User: The target is a two-component system response regulator from Rhodospirillales.

Target sequence: MRLVLNFAWEHPTQPKPRGKGEENSMAAILVIEDDEFFQNFLELVLSGEGHDVRIAVDGEAGLAAASTLPPDLILCDMSMPKMTGFEVIRELKKIDETKDIPVIALSAHDTSADHDEAFTAGAAAYETKPIEMDRLIDSVNKALAGEAPGGS

Starting minibinder: RNKKYYFNKKYLKKFIKFLKAGFKRLKELKKTDPEAYKSFKELFKEYVEYFYNYMKDHGLEEEFEEYVYQFFEYLNQ

Structure prediction before any mutation:
């Protein structure tokens, strides 16, 4: 017998869904993330908003995927082995086909140095983990609309 | 309401894949890092709760609810 009564206790703090997702056009989004759990989380959130999502499991795969079929937006984790997200962003900004694609940086660190490095590398926004779903959706919508960088 | 992205077999498969990845990480952390296990368990619960409320608010069907019920039943033992 399944029992989720704790969860079904009327979740009094449930977040309000964003109606804006119903009005937005579908976008092609590339997620560059080496953590299987966050890969699946991000795919689920963004697909739920109606976007076409591709996953690249590391920085090299991300660069190749972005060059082969340029997305409308890239979400890139900063803390990846071998090639960091900062390096990925810098490489994307060197390539004519990808330099104008907005990149949202995702990081477990919330320091001014990490913020500064991400934006110096060319990030359009910076979001910290753990990722709050409503903030992520809002950041994605702003980046797709070409709104000024600000990150959280 | 456009249910194409919120309630179809493809989206349900993505949700199940997300749950499996989380349980895999819980199993690994339980063996290797009890503090990280506790932190991740709470994060995983928070994400599933957000998805449940999100799906519920968009009129999603009982199939997703069944998996959410089983998830919390297992973790609240």
């Amino acid at each position: 017998m399944r029992l989720v009564l704790n969860f079904a206790w009327e979740h009094p703090t449930q977040p309000k869904p964003r109606g804006k997702g119903e009005e937005n056009s579908m976008a092609a989004i590339l997620v560059i993330e080496d953590d299987e759990f966050f890969q699946n989380f991000l795919e689920l959130v963004l697909s739920g908003e109606g976007h076409d999502v591709r996953i690249a499991v590391d920085g090299e795969a991300g660069l190749a995927a972005a060059s082969t079929l340029p997305p409308d937006l890239i979400l890139c984790d900063m803390s990846m082995p071998k090639m960091t997200g900062f390096e990925v962003i810098r490489e994307l900004k060197k390539i004519d086909e990808t330099k104008d694609i907005p990149v949202i940086a995702l990081s477990a660190h919330d320091t001014s140095a990490d913020h500064d490095e991400a934006f110096t590398a060319g990030a359009a926004a910076y979001e910290t983990k753990p990722i709050e779903m409503d903030r992520l959706i809002d950041s994605v919508n702003k980046a797709l609309a070409g709104e000024a960088p600000g990150g959280s | 309401r456009n249910k194409k992205y919120y309630f179809n077999k493809k989206y349900l498969k993505k949700f199940i894949k997300f749950l499996k990845a989380g349980f895999k990480r819980l199993k690994e952390l339980k063996k290797t890092d009890p503090e990280a296990y506790k932190s991740f368990k709470e994060l995983f619960k928070e994400y599933v709760e957000y998805f449940y409320n999100y799906m519920k608010d968009h009129g999603l069907e009982e199939e997703f609810e069944e998996y959410v019920y089983q998830f919390f039943e297992y973790l609240n033992q």

Nothing here is measured; all structures and effects on binding are model predictions.

Are the binder edits R1G, G22S, F51L and Y54W good or bad for binding?

Model: Bad, by prediction. L51 and W54 still reach the target, but the binder shifts and loses its salt bridges from R1 to target E22 and K24 to target E36. Those losses may explain the decline.

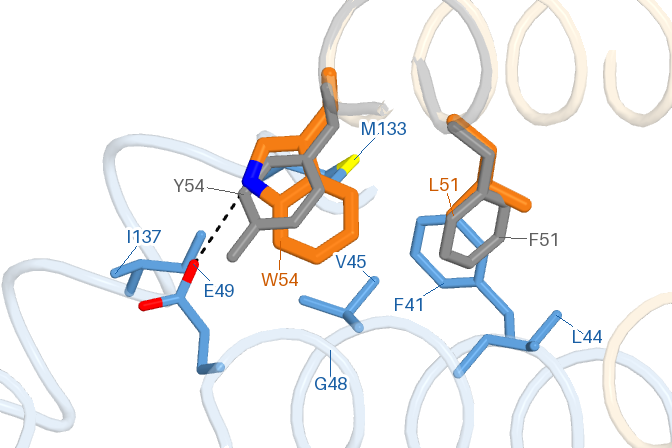
Y54W and F51L near target F41, L44 and M133, with the old binder overlaid on the new pose, old side chains gray, new ones orange and target residues blue. Throughout, dashed lines are the polar contacts of just the one model drawn; the discussion ignores those that don't recur across predictions.

User: Quick check on E46A and Y50W: gain, loss, or wash?

Model: A predicted gain, and both edits carry forward. On binder helix 2, Y50 only grazes target M133, whereas W50 rests against V45, M133 and I137. The larger ring probably covers this hydrophobic patch better. A46 makes little contact.

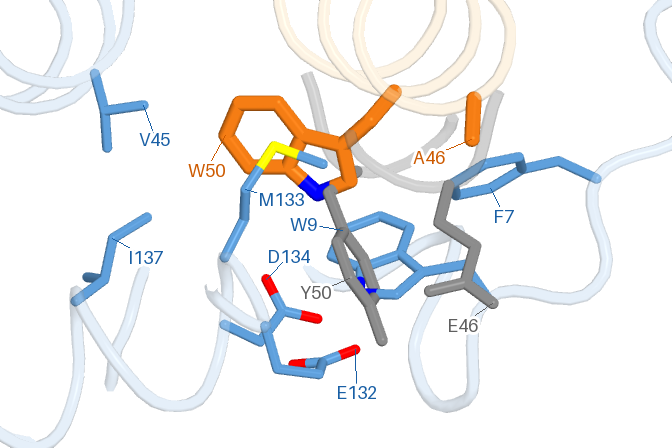
Y50W and E46A near target V45, M133 and I137.

User: Should the candidate with Y47Q and Y54M bind worse than the best design so far?

Model: Yes, far worse in the model. Q47 keeps target F37 and F41 but loses M133 and a hydrogen bond to the I131 backbone. M54 trades hydrogen bonds to target G48 and E49 for contact with M133. Neither edit can be blamed alone.

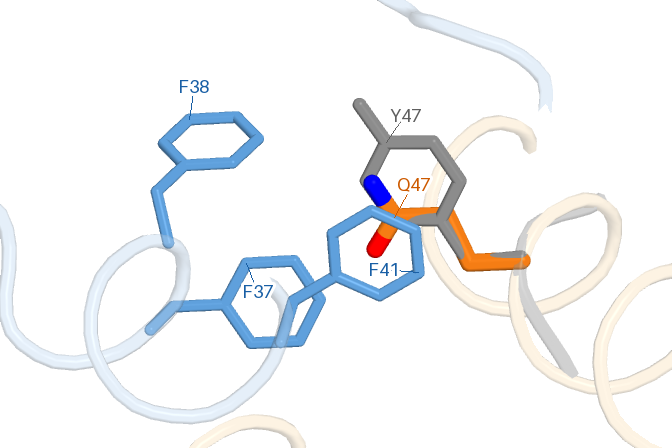
Y47Q near target F37, F38 and F41, with the old binder overlaid on the new pose.

User: Good or bad for binding: W50M and F51Y?

Model: Predicted to be bad. M50 leaves the target's V45, M133 and I137 patch for E132, while Y51 gives up target F41 and V45 and picks up M133. Poorer hydrophobic coverage is a plausible cause.

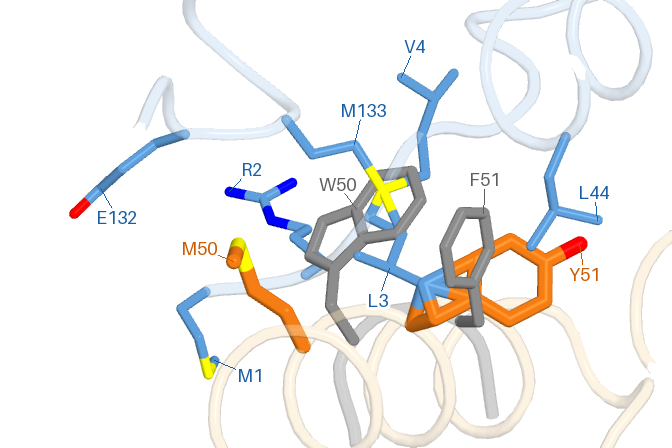
W50M and F51Y near target L44, E132 and M133.

User: Are E49S and W50Y a gain, loss, or wash?

Model: A computed loss. S49 loses target F7, and the restored Y50 merely brushes target M133. This fits a preference for tryptophan at binder position 50, without isolating it.

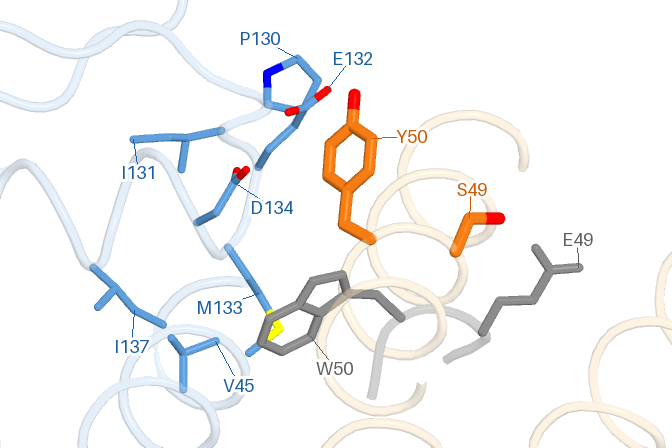
W50Y and E49S near target V45, M133 and I137.

User: Would K17R and F40W weaken binding relative to the best design so far?

Model: No, predicted binding is about the same, and neither edit is kept. On helix 1, R17 gains a hydrogen bond to target N40 and a salt bridge to E43, with no evident benefit. W40 meets target F37 just as phenylalanine does.

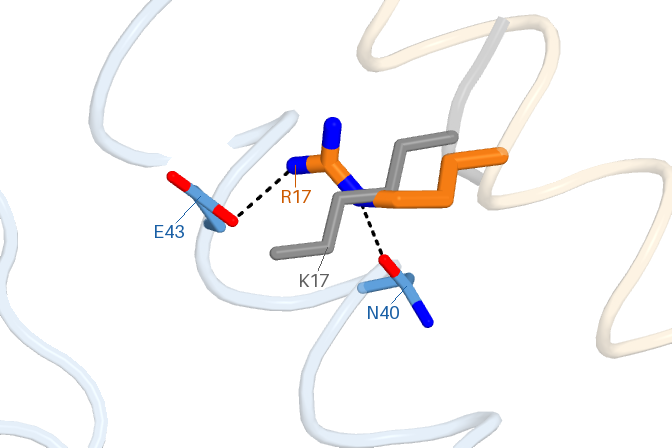
K17R near target N40 and E43.

User: Good or bad: K17L, R25W, Y52F and Y69F?

Model: Bad for modelled binding. W25 cannot keep arginine's salt bridge to target D35, L17 scarcely reaches target N40, and F69 on helix 3 loses target L3. Any of these could contribute. Binder position 52 has no stable contact either way.

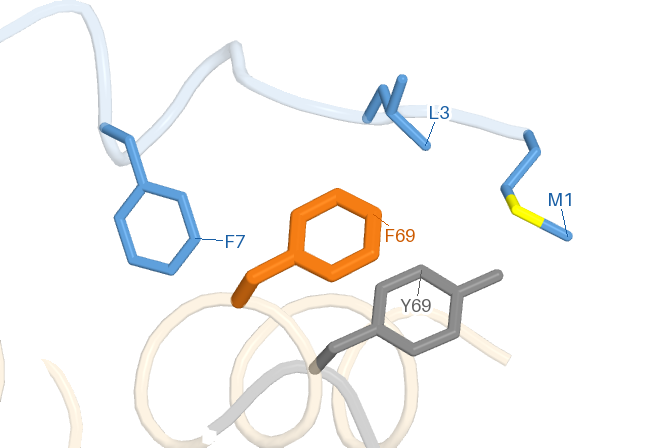
Y69F near target M1, L3 and F7.

User: A sanity check on F18I, A21P, Y47A and E65D: gain, loss, or wash?

Model: A large predicted loss. I18 loses target F41, P21 loses target E36, and A47 loses target I131 and M133. Binder position 65 stays off the interface. Smaller side chains probably loosen the packing, and proline may distort helix 1.

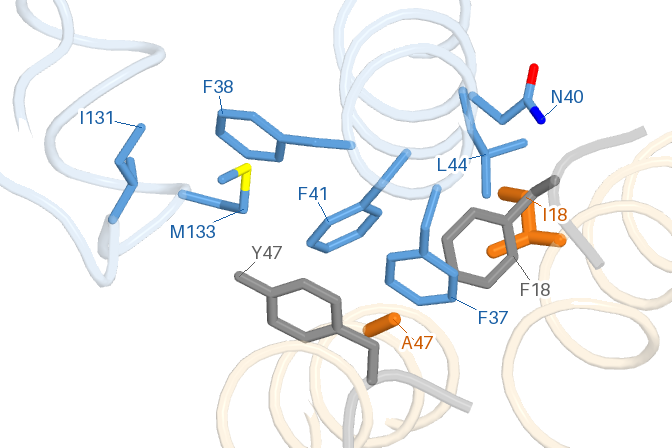
F18I and Y47A near target F37, F41, L44 and M133.

User: Should a candidate with Y5N, Y6E, E49W and Y54F bind worse than the best design so far?

Model: No, it is expected to bind about equally, and is not kept. Binder positions 6 and 49 lose their contacts, and position 5 has none to lose. F54 lacks tyrosine's hydrogen bonds but lies against target P15 and G48, suggesting those bonds are replaceable.

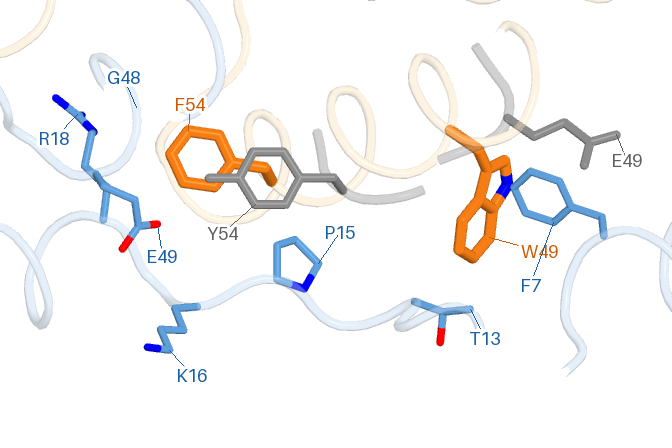
Y54F and E49W near target F7, P15, G48 and E49.

User: Are F7Q, Y47F, F51L and V68E good or bad for binding?

Model: Very bad, by prediction. The model cannot place this candidate reliably, so contacts cannot explain the result. Swapping the binder's hydrophobic F7 and V68 for polar residues might disturb its fold, but that is conjecture.

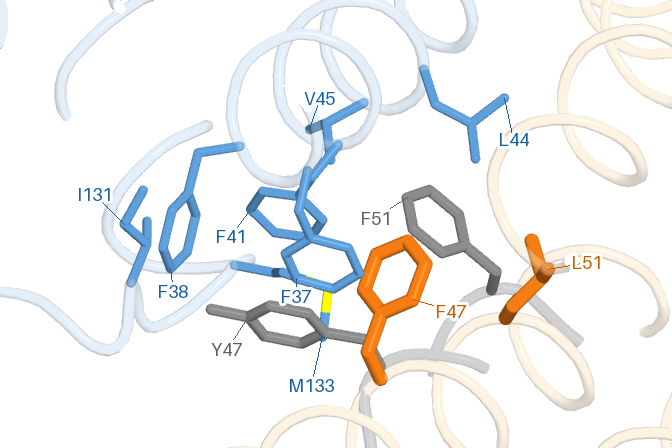
Y47F and F51L overlaid on the earlier design's pose, near target F37, F41 and L44.

User: Gain, loss, or wash for F18L and F72Y?

Model: A modelled loss. On helix 1, L18 keeps target F37, N40 and F41 but no longer reaches L44. Y72 loses only a faint contact with target L5. The broader phenylalanine may span the target helix better at position 18, though the edits are not separated.

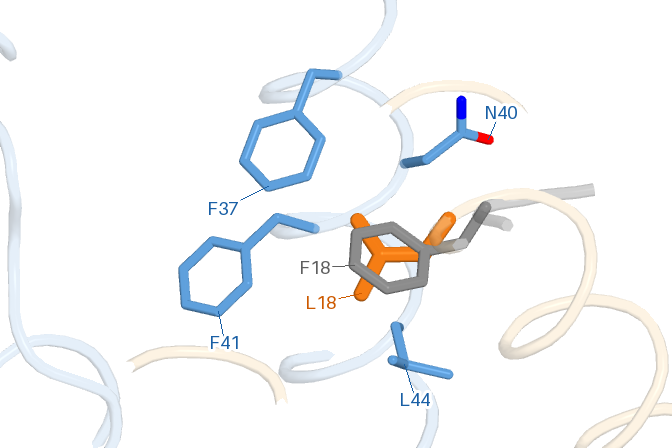
F18L near target F37, N40, F41 and L44.

User: Should F40V with K56E bind worse than the best design so far?

Model: Yes, predicted binding is far worse. V40 loses target F37 and the binder shifts, although E56 gains a hydrogen bond to target H11. Valine may be too short to reach the F37 ring.

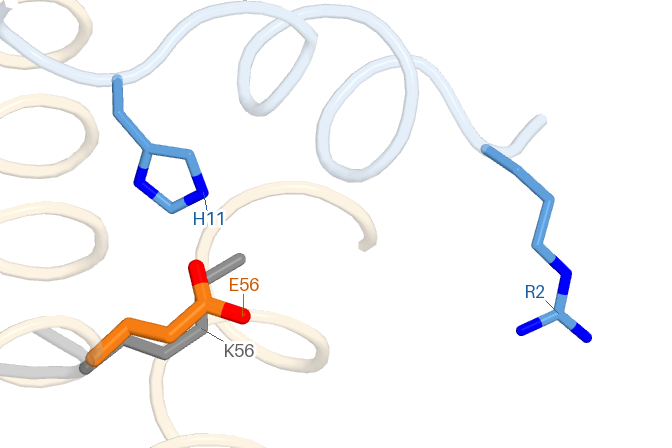
K56E near target R2 and H11.

User: Good or bad for binding: K24L, F40I, A46R and Y47F?

Model: Very bad in the model. L24 loses the salt bridge to target E36. F47, lacking a hydroxyl, loses the bond to target I131 and moves toward L44 and V45. I40 still reaches target F37, and R46 only skims the surface. Helix 1 also loses contacts with target N40, L44 and S47, so the overall shift may be responsible.

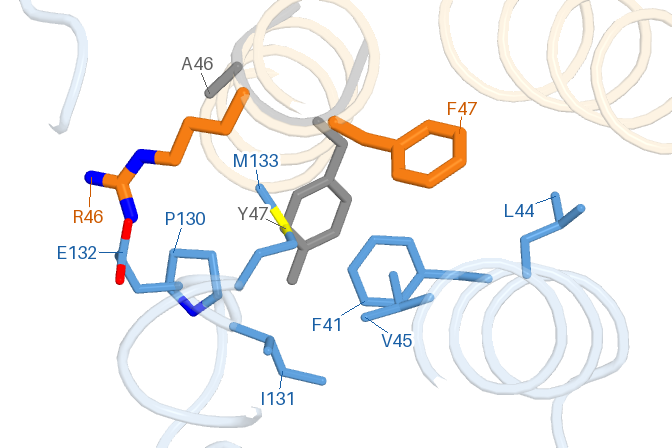
Y47F and A46R near target F41, L44 and I131, with the old binder overlaid on the new pose.

User: Quick check on A46E and F51L: gain, loss, or wash?

Model: A predicted wash, so neither is kept. L51 holds target F41 and L44 while losing V45, and E46 makes no lasting contact. Restoring glutamate at no apparent cost suggests that Y50W supplies the earlier gain.

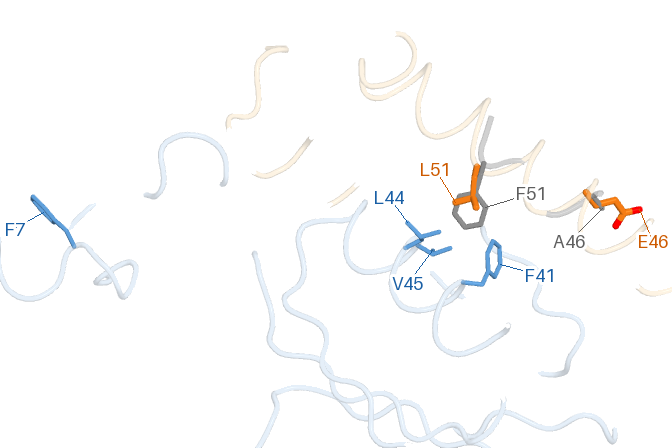
F51L and A46E near target F41, L44 and V45.

User: Would Y6F and Y11T give weaker binding than the best design so far?

Model: Yes, weaker by prediction. Y11 hydrogen-bonds to the target L44 backbone and lies across L44, S47 and G48, whereas T11 hardly reaches L44, probably because it is too short. F6 also loses target N24 and G50, but a similar loss is tolerated in the Y6E candidate, which points toward Y11T.

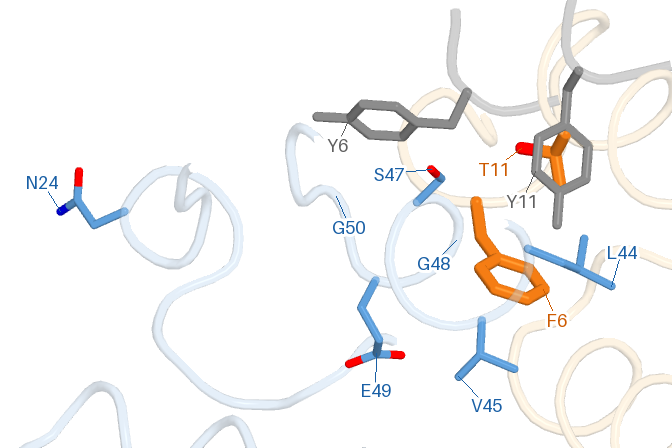
Y11T and Y6F near target N24, L44, S47 and G48.

User: Good or bad for binding: Y6R, A21S, Y47Q and D57R?

Model: Good, by prediction, and all four are kept. S21 adds a hydrogen bond to target N40. R57 replaces a negative charge and forms a salt bridge to target D134, which binder W50 also hydrogen-bonds in the shifted pose. These gains may outweigh R6 losing its contacts and Q47 losing target I131 and M133. Y47Q also appears in a far worse candidate, so its companions evidently matter.

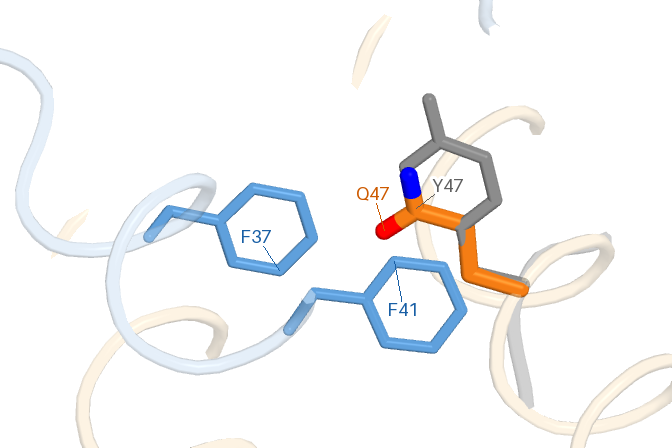
Y47Q near target F37 and F41, with the old binder overlaid on the new pose.

User: Which design is best overall?

Model: That candidate, carrying Y6R, A21S, E46A, Y47Q, Y50W and D57R. It is predicted to bind far better than the starting design, with a confidently modelled interface.

Final sequence: RNKKYRFNKKYLKKFIKFLKSGFKRLKELKKTDPEAYKSFKELFKAQVEWFYNYMKRHGLEEEFEEYVYQFFEYLNQ

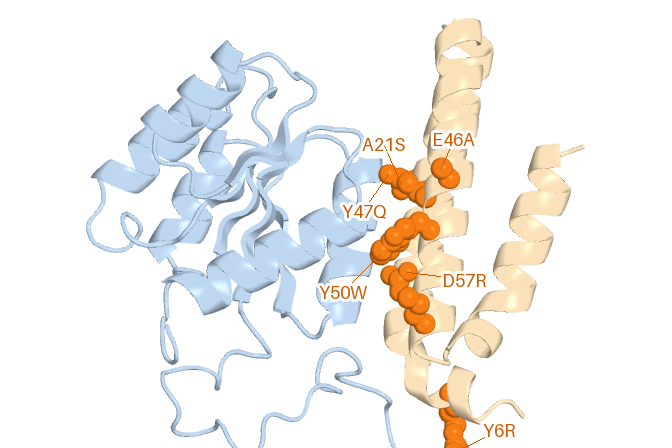
The final complex, with the target pale blue, the binder pale orange and side chains that differ from the start as orange spheres.

User: What does this target want from a binder?

Model: The predictions favor large, mostly aromatic side chains over its hydrophobic surface. The best-supported gain is binder W50, covering target F41, V45, M133 and I137. Binder F18, F40 and F44 surround target F37, while binder Y11, F15, F18 and F51 cover target L44.

Around that core, they favor complementary polar groups: binder K14, K24, R25 and R57 pair with target E43, E36, D35 and D134 respectively, and binder S21 and Y54 hydrogen-bond to target N40 and E49.

The binder appears to tolerate W40, L51 and F54, and Q47 in the right company. The predictions argue against shrinking positions 11, 18, 40 or 50, putting proline in helix 1, or removing the positive charges at 24 and 25, though each warning comes from candidates with several edits.